# Shaping a minibinder for a Streptomyces ANTAR domain-containing protein

Our target was an ANTAR domain-containing protein from Streptomyces: MAAAPELEVVQVLADAAALGLQNRRAYTRCRTLSGQLQEALSSRVRIEQAKGMLAERWGVRADQAFVALRQYARRRRLALDRAAGMVIEGAAADAELRREIDEGPEGPAWSPGHQGV

We began with this 69-residue minibinder: LEELRRRAARVKDPSERRLLQTMLFRIGILRGYIAEADRAGDDDAEIRAARALVREAKPPVRELLRQAA

Structure prediction before any mutation:
Amino acid sequence: MAAAPELEVVQVLADAAALGLQNRRAYTRCRTLSGQLQEALSSRVRIEQAKGMLAERWGVRADQAFVALRQYARRRRLALDRAAGMVIEGAAADAELRREIDEGPEGPAWSPGHQGV
Amino acid sequence: LEELRRRAARVKDPSERRLLQTMLFRIGILRGYIAEADRAGDDDAEIRAARALVREAKPPVRELLRQAA
């Protein structure tokens, strides 16, 4: 079983095929991760958009709006970005969301007369 | 991350270059949001997933950069 010329060619082809498969796997892994990165970004962007919309609508700080959004999502067992999507689409009842501010640990978190909305 | 972006720009294959540059851009933005969440003390499932994803994405980026060089 000495390395005949035909066996050497087969080995070279097998080595080339293995390298090609390795390269394709790395590229495919990156494509999958790129899609997951996009989903994570889109999710966070929706959360930030909903937070800004609630803050402007209610005249509260963004961190207060975020607390309300998070508590609403928690009570409904929703992912945070799903709750944010409902805010953006107008599907979430403002009264239910605002209750999270009004029923907070110390009552209303919003200060009257705040400027800079 | 700047080092990886410079290496990605030198990749000759257009598909690989675009993929790597897109991934590195998205990683950079997510790292900014993660840092903001860390300052706010926010540690919900969404931020935990984003941290894990950024951690998982860097080795494949480095490997593809090595192969594409």

The site lay mostly along a helical stretch of the target. The binder's second and third helices covered a largely hydrophobic strip, running from target Tyr27 through Cys30, Leu33 and Leu37 to Leu41, with Arg44 just beyond. Every structure and binding outcome here was computed rather than measured.

## Trial 1: E16Q

The E16Q variant was predicted to bind about as well as the starting design, which remained the current lead. On helix 2, glutamine rested against target Tyr27 just as glutamate had, suggesting that the charge mattered little.

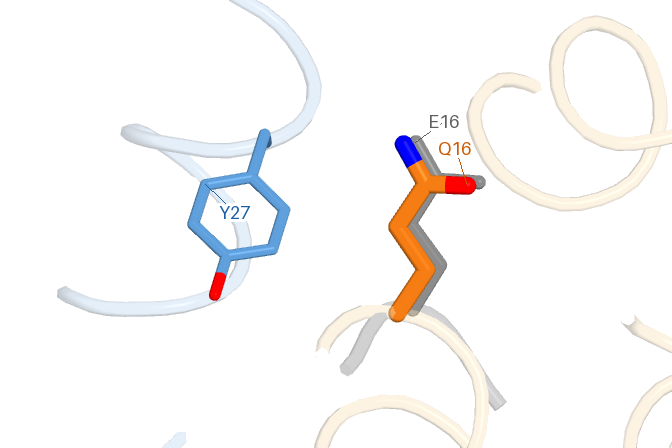
E16Q beside target Tyr27, with the old side chain gray, the new one orange and target residues blue. Here and below, any dashes link polar atoms that lie close in one sampled model; the text counts only contacts that most of the models share.

## Trial 2: Y33W

Y33W was likely neutral for modelled binding, and was not kept. On helix 2, binder Tyr33 had touched target Leu41 and Arg44, whereas tryptophan touched only Arg44. Elsewhere, binder Asp44 gained a salt bridge to target Arg70, and binder Glu46 a hydrogen bond to the backbone of target Leu80. Perhaps the gains and loss cancelled.

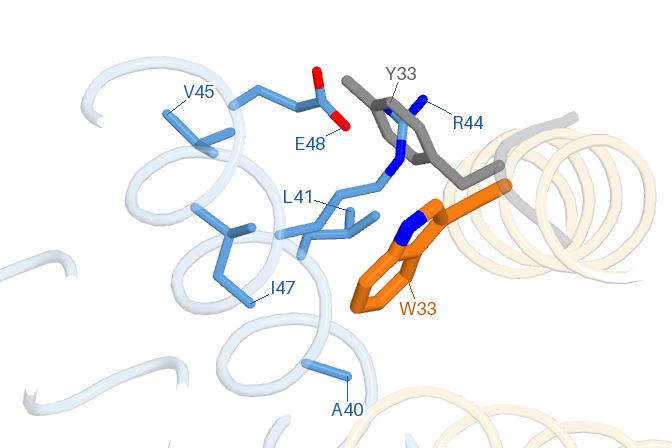
Y33W with target Leu41, Arg44 and Glu48.

## Trial 3: M23R/R26H/I29D

Against the current lead, M23R/R26H/I29D was judged far worse in predicted binding. On helix 2, Met23 had covered target Cys30, Leu33, Ser34 and Leu37, Arg26 had hydrogen-bonded to target Ser34, and Ile29 had met target Leu41. The variant could not be placed reliably. Charges along a greasy strip were a plausible cause, though no edit was tested alone.

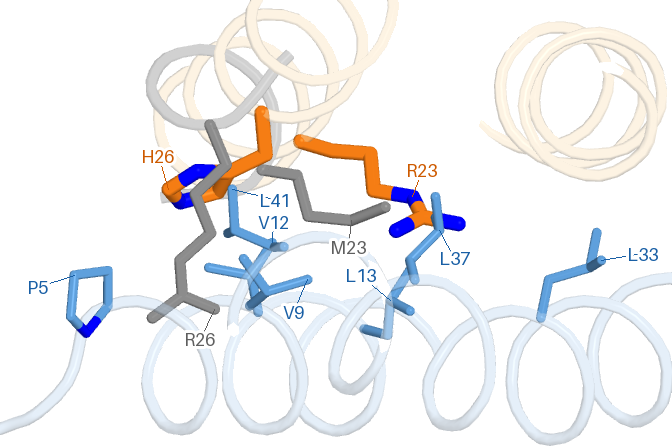
M23R/R26H with target residues including Val9, Leu13, Leu33 and Leu37.

## Trial 4: S15D/M23L/L53F

With S15D/M23L/L53F, modelled binding dropped sharply, leaving no trustworthy arrangement. Binder Ser15 had only grazed target Tyr27, but Met23 had sat mid-strip, and Leu53 on helix 3 had leaned on target Gln36 and Leu37. Both of those positions stayed hydrophobic, so shape may have mattered, although the new aspartate could also have contributed.

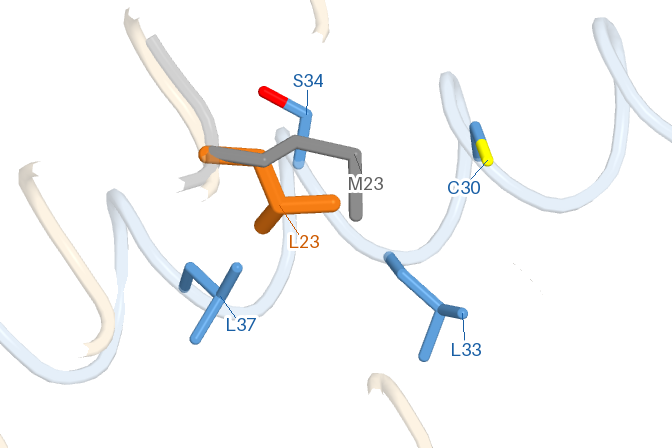
M23L overlaid on the earlier pose, with target Cys30, Leu33, Ser34 and Leu37.

## Trial 5: I29E/A50L/P60A

I29E/A50L/P60A was a keeper: predicted to bind better, it became the current lead. Binder Glu29 still met target Leu41. On helix 3, Leu50 brushed target Ala40 and Arg44, where alanine had made no lasting contact, while Ala60 kept target Arg29 but released Leu33.

Binder Ala57 also gained target Leu37, while binder Glu46 and Ile47 stopped packing against target Ile47 and Arg44, respectively. Proline strains helices, so its removal may have let helix 3 settle, but the credit belonged to the edits together.

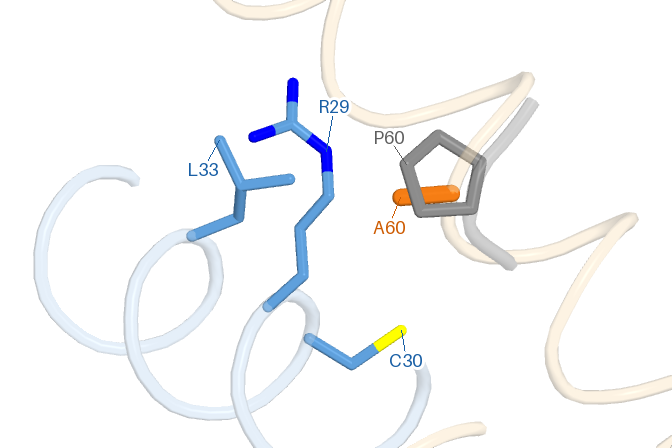
P60A with target Arg29, Cys30 and Leu33.

## Trial 6: D42N/Q67L

The D42N/Q67L variant was a better predicted binder than the current lead, and replaced it. In the binder's loop, Asn42 grazed target Arg70 as well as Phe66, and binder Asp44 gained a salt bridge to target Arg74. Near the end of helix 3, Leu67 stayed against target Gln22 and Asn23, without glutamine's hydrogen bond to the Asn23 backbone. Either the new bridge or leucine's packing could have helped.

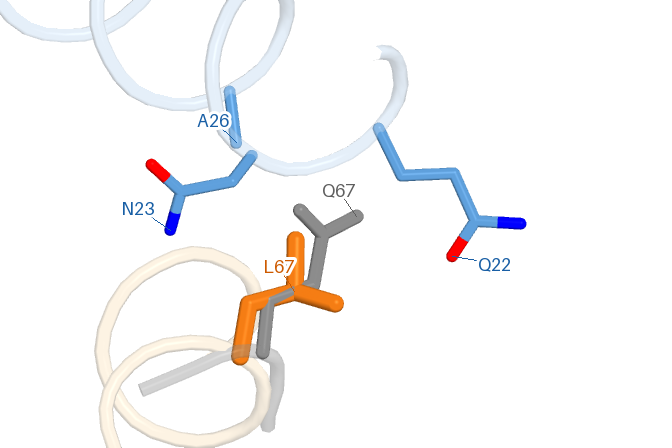
Q67L with target Gln22, Asn23 and Ala26.

## Trial 7: E29I/L50A/A60P

E29I/L50A/A60P was predicted to be detrimental relative to the current lead, and was discarded. It undid trial 5. Binder Ile29 still met target Leu41 and Pro60 regained target Leu33, but Ala50 lost target Arg44. Binder Ala57 also left target Leu37, and the bridge to target Arg74 disappeared. This supported the earlier trio without separating its members.

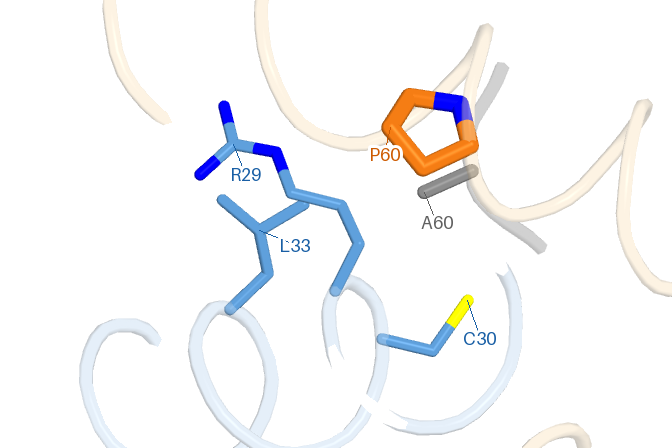
A60P with target Arg29, Cys30 and Leu33.

## Trial 8: R26E/L53E/L67H

When R26E/L53E/L67H was compared with the current lead, its computed binding was far worse, and its placement uncertain. Binder Arg26 had hydrogen-bonded to target Ser34 and Gln38, Leu53 had covered target Gln36 and Leu37, and Leu67 had met target Gln22 and Asn23. Glutamate cannot donate hydrogen bonds as arginine does, and acids around target Leu37 were probably costly to bury.

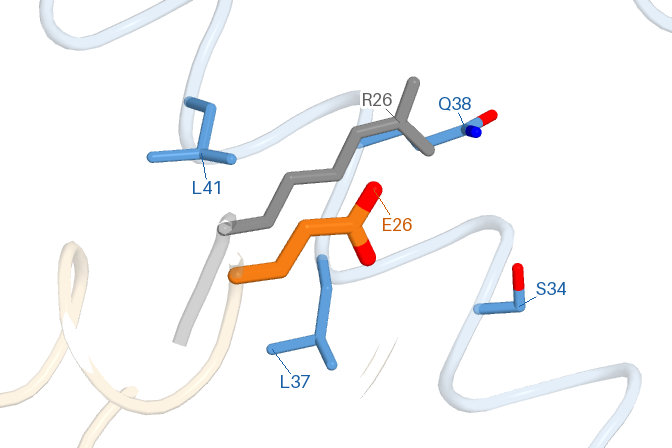
R26E with target Ser34, Leu37, Gln38 and Leu41.

## Trial 9: E36D/R66T

With E36D/R66T, modelled binding held about steady, so the current lead stood. Binder Glu36, on helix 2, had sat near the like-charged target Glu48, and Arg66, on helix 3, had skimmed target Gln22. Neither replacement made lasting contact. Binder Glu63 gained target Ala26 and a salt bridge to Arg29, perhaps offset by binder Leu50 losing target Arg44.

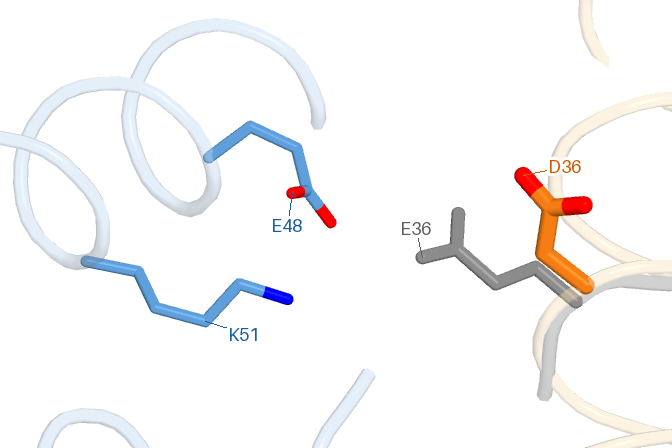
E36D with target Glu48 and Lys51.

## Trial 10: M23L/Y33D

M23L/Y33D was one to drop, with far worse predicted binding and no dependable pose. Binder Tyr33 had lain against target Leu41, Arg44 and Glu48, so aspartate removed a broad ring and may have repelled Glu48. M23L, mid-strip, had now appeared in two large losses, which cast suspicion on branched leucine without isolating it.

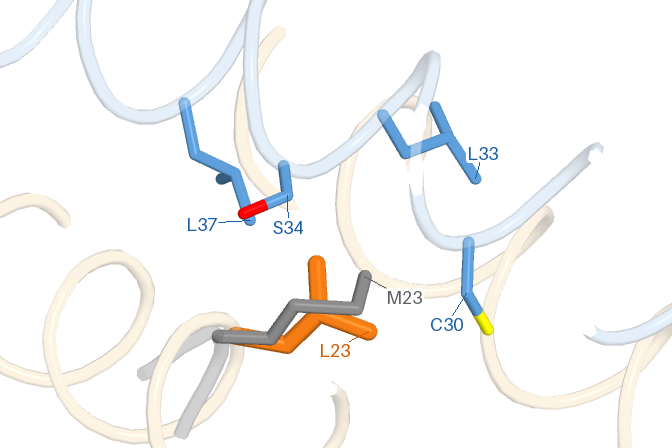
M23L superimposed on the earlier pose, with target Cys30, Leu33, Ser34 and Leu37.

## Trial 11: I27L/L30E/E46V

The I27L/L30E/E46V variant was a far worse predicted binder than the current lead, and found no convincing fit. On helix 2, Ile27 had touched target Leu37, and Leu30 had nestled among target Leu37, Ala40 and Leu41. On helix 3, Glu46 had met target Leu80. Burying a charge at position 30 seemed the likeliest problem, though the other edits might have shared the blame.

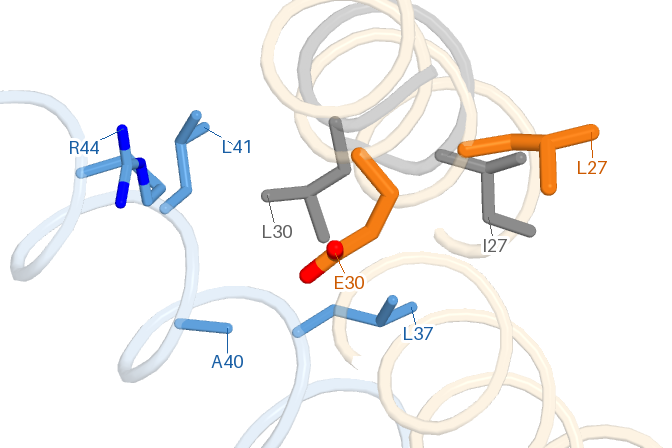
I27L/L30E overlaid on the earlier pose, with target Leu37, Ala40, Leu41 and Arg44.

## Trial 12: L19S

L19S was predicted to be highly detrimental to binding, and here we could blame a single edit. On helix 2, Leu19 had fitted against target Tyr27, Cys30 and Arg31. With serine, the binder could no longer be positioned with confidence. A small polar side chain presumably left that hydrophobic patch unfilled.

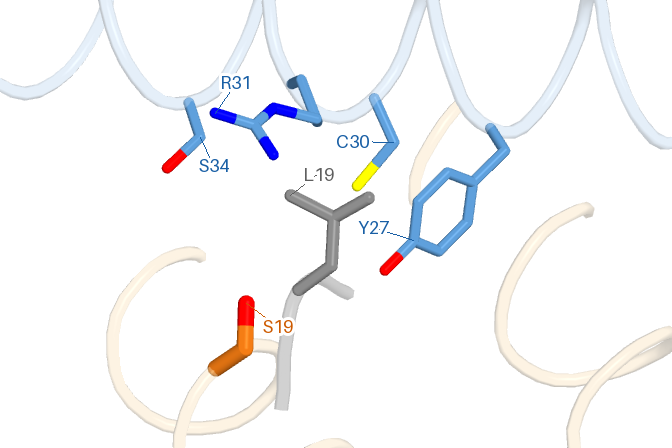
L19S with target Tyr27, Cys30, Arg31 and Ser34.

## Trial 13: L67V

Set against the current lead, L67V was judged roughly equivalent in computed binding, and was not carried forward. The binder's shorter valine kept target Asn23 but lost Gln22, suggesting that this contact at the rim contributed little.

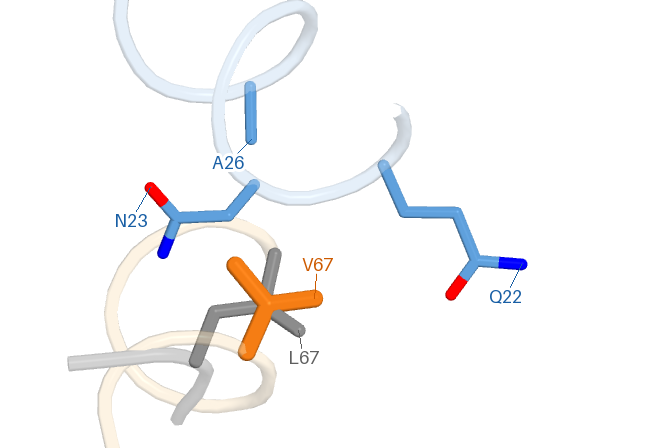
L67V with target Gln22, Asn23 and Ala26.

## Trial 14: E16D/E56T/L64I

With E16D/E56T/L64I, modelled binding fell steeply. Binder Asp16 hydrogen-bonded to target Tyr27, where glutamate had bonded to Asn23. On helix 3, Thr56 retained target Leu33, and Ile64 retained target Ala26, Tyr27 and Cys30. Those local contacts hardly explained so large a loss. However, the binder shifted, losing its bridge to target Arg74 and its contact with target Gln22.

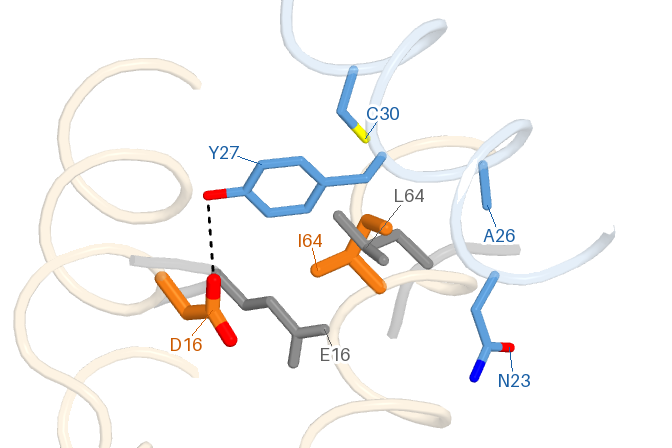
E16D/L64I with target Asn23, Ala26, Tyr27 and Cys30.

## Trial 15: L19I/Y33L/L53R

L19I/Y33L/L53R was set aside, with much worse predicted binding and an unresolved placement. It changed the branching beside target Tyr27 and Cys30, removed the ring over target Leu41 and Arg44, and introduced a charge where leucine had met target Leu37. Any of these could have spoiled the fit.

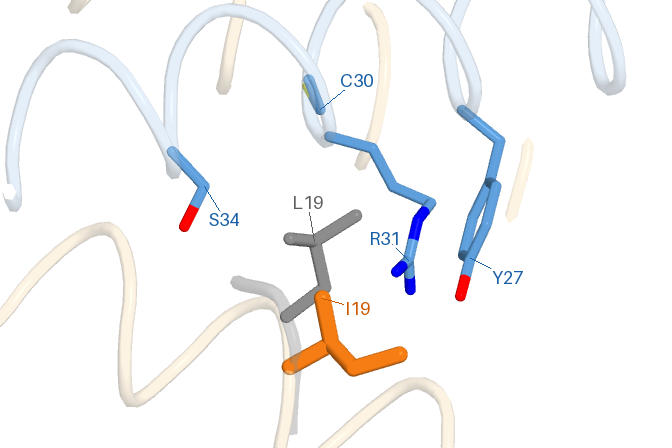
L19I overlaid on the earlier pose, with target Tyr27, Cys30, Arg31 and Ser34.

## Trial 16: E46D

The E46D variant was a better predicted binder than the current lead, and was kept. Early in helix 3, Glu46 had rested on target Leu80, whereas Asp46 formed a salt bridge with target Arg44. The charge was unchanged, so the shorter side chain probably positioned it better.

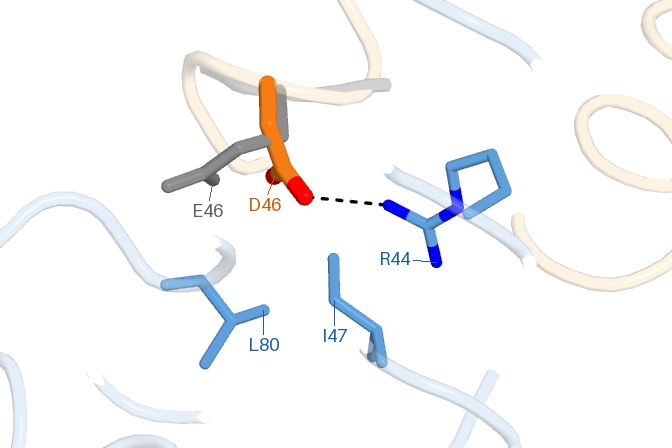
E46D with target Arg44, Ile47 and Leu80.

## What this target wanted

The best design carried I29E/D42N/E46D/A50L/P60A/Q67L and had a confidently modelled interface. It was predicted to bind far better than the start.

Its sequence was: LEELRRRAARVKDPSERRLLQTMLFRIGELRGYIAEADRAGNDDADIRALRALVREAKPAVRELLRLAA

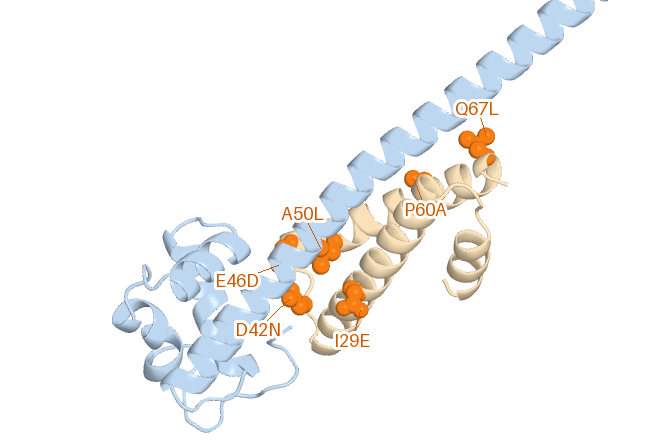
The final complex, with the target pale blue, the binder pale orange and side chains that differ from the start as orange spheres.

So what should we take away? The predictions favored a hydrophobic face along the target's helix: binder Leu19, Met23, Ile27, Leu30, Leu53 and Leu64. Among these, only Leu19 was tested alone. Beside that face, they favored keeping binder Arg26 to hydrogen-bond with target Ser34 and Gln38, and an aromatic ring at binder position 33.

They also favored binder Glu29, Leu50 and Ala60 as a group, and Asn42 together with Leu67, where valine served about as well. At the target's basic patch they favored short acids, with binder Asp46 pairing with target Arg44, and binder Asp44 with target Arg70 and Arg74.

The predictions argued against a small polar residue at binder position 19 and, from combined edits only, against new charges on the hydrophobic face or proline at position 60. Even conservative swaps on that face, such as M23L or L64I, deserved caution, since they appeared only in variants predicted to bind far worse.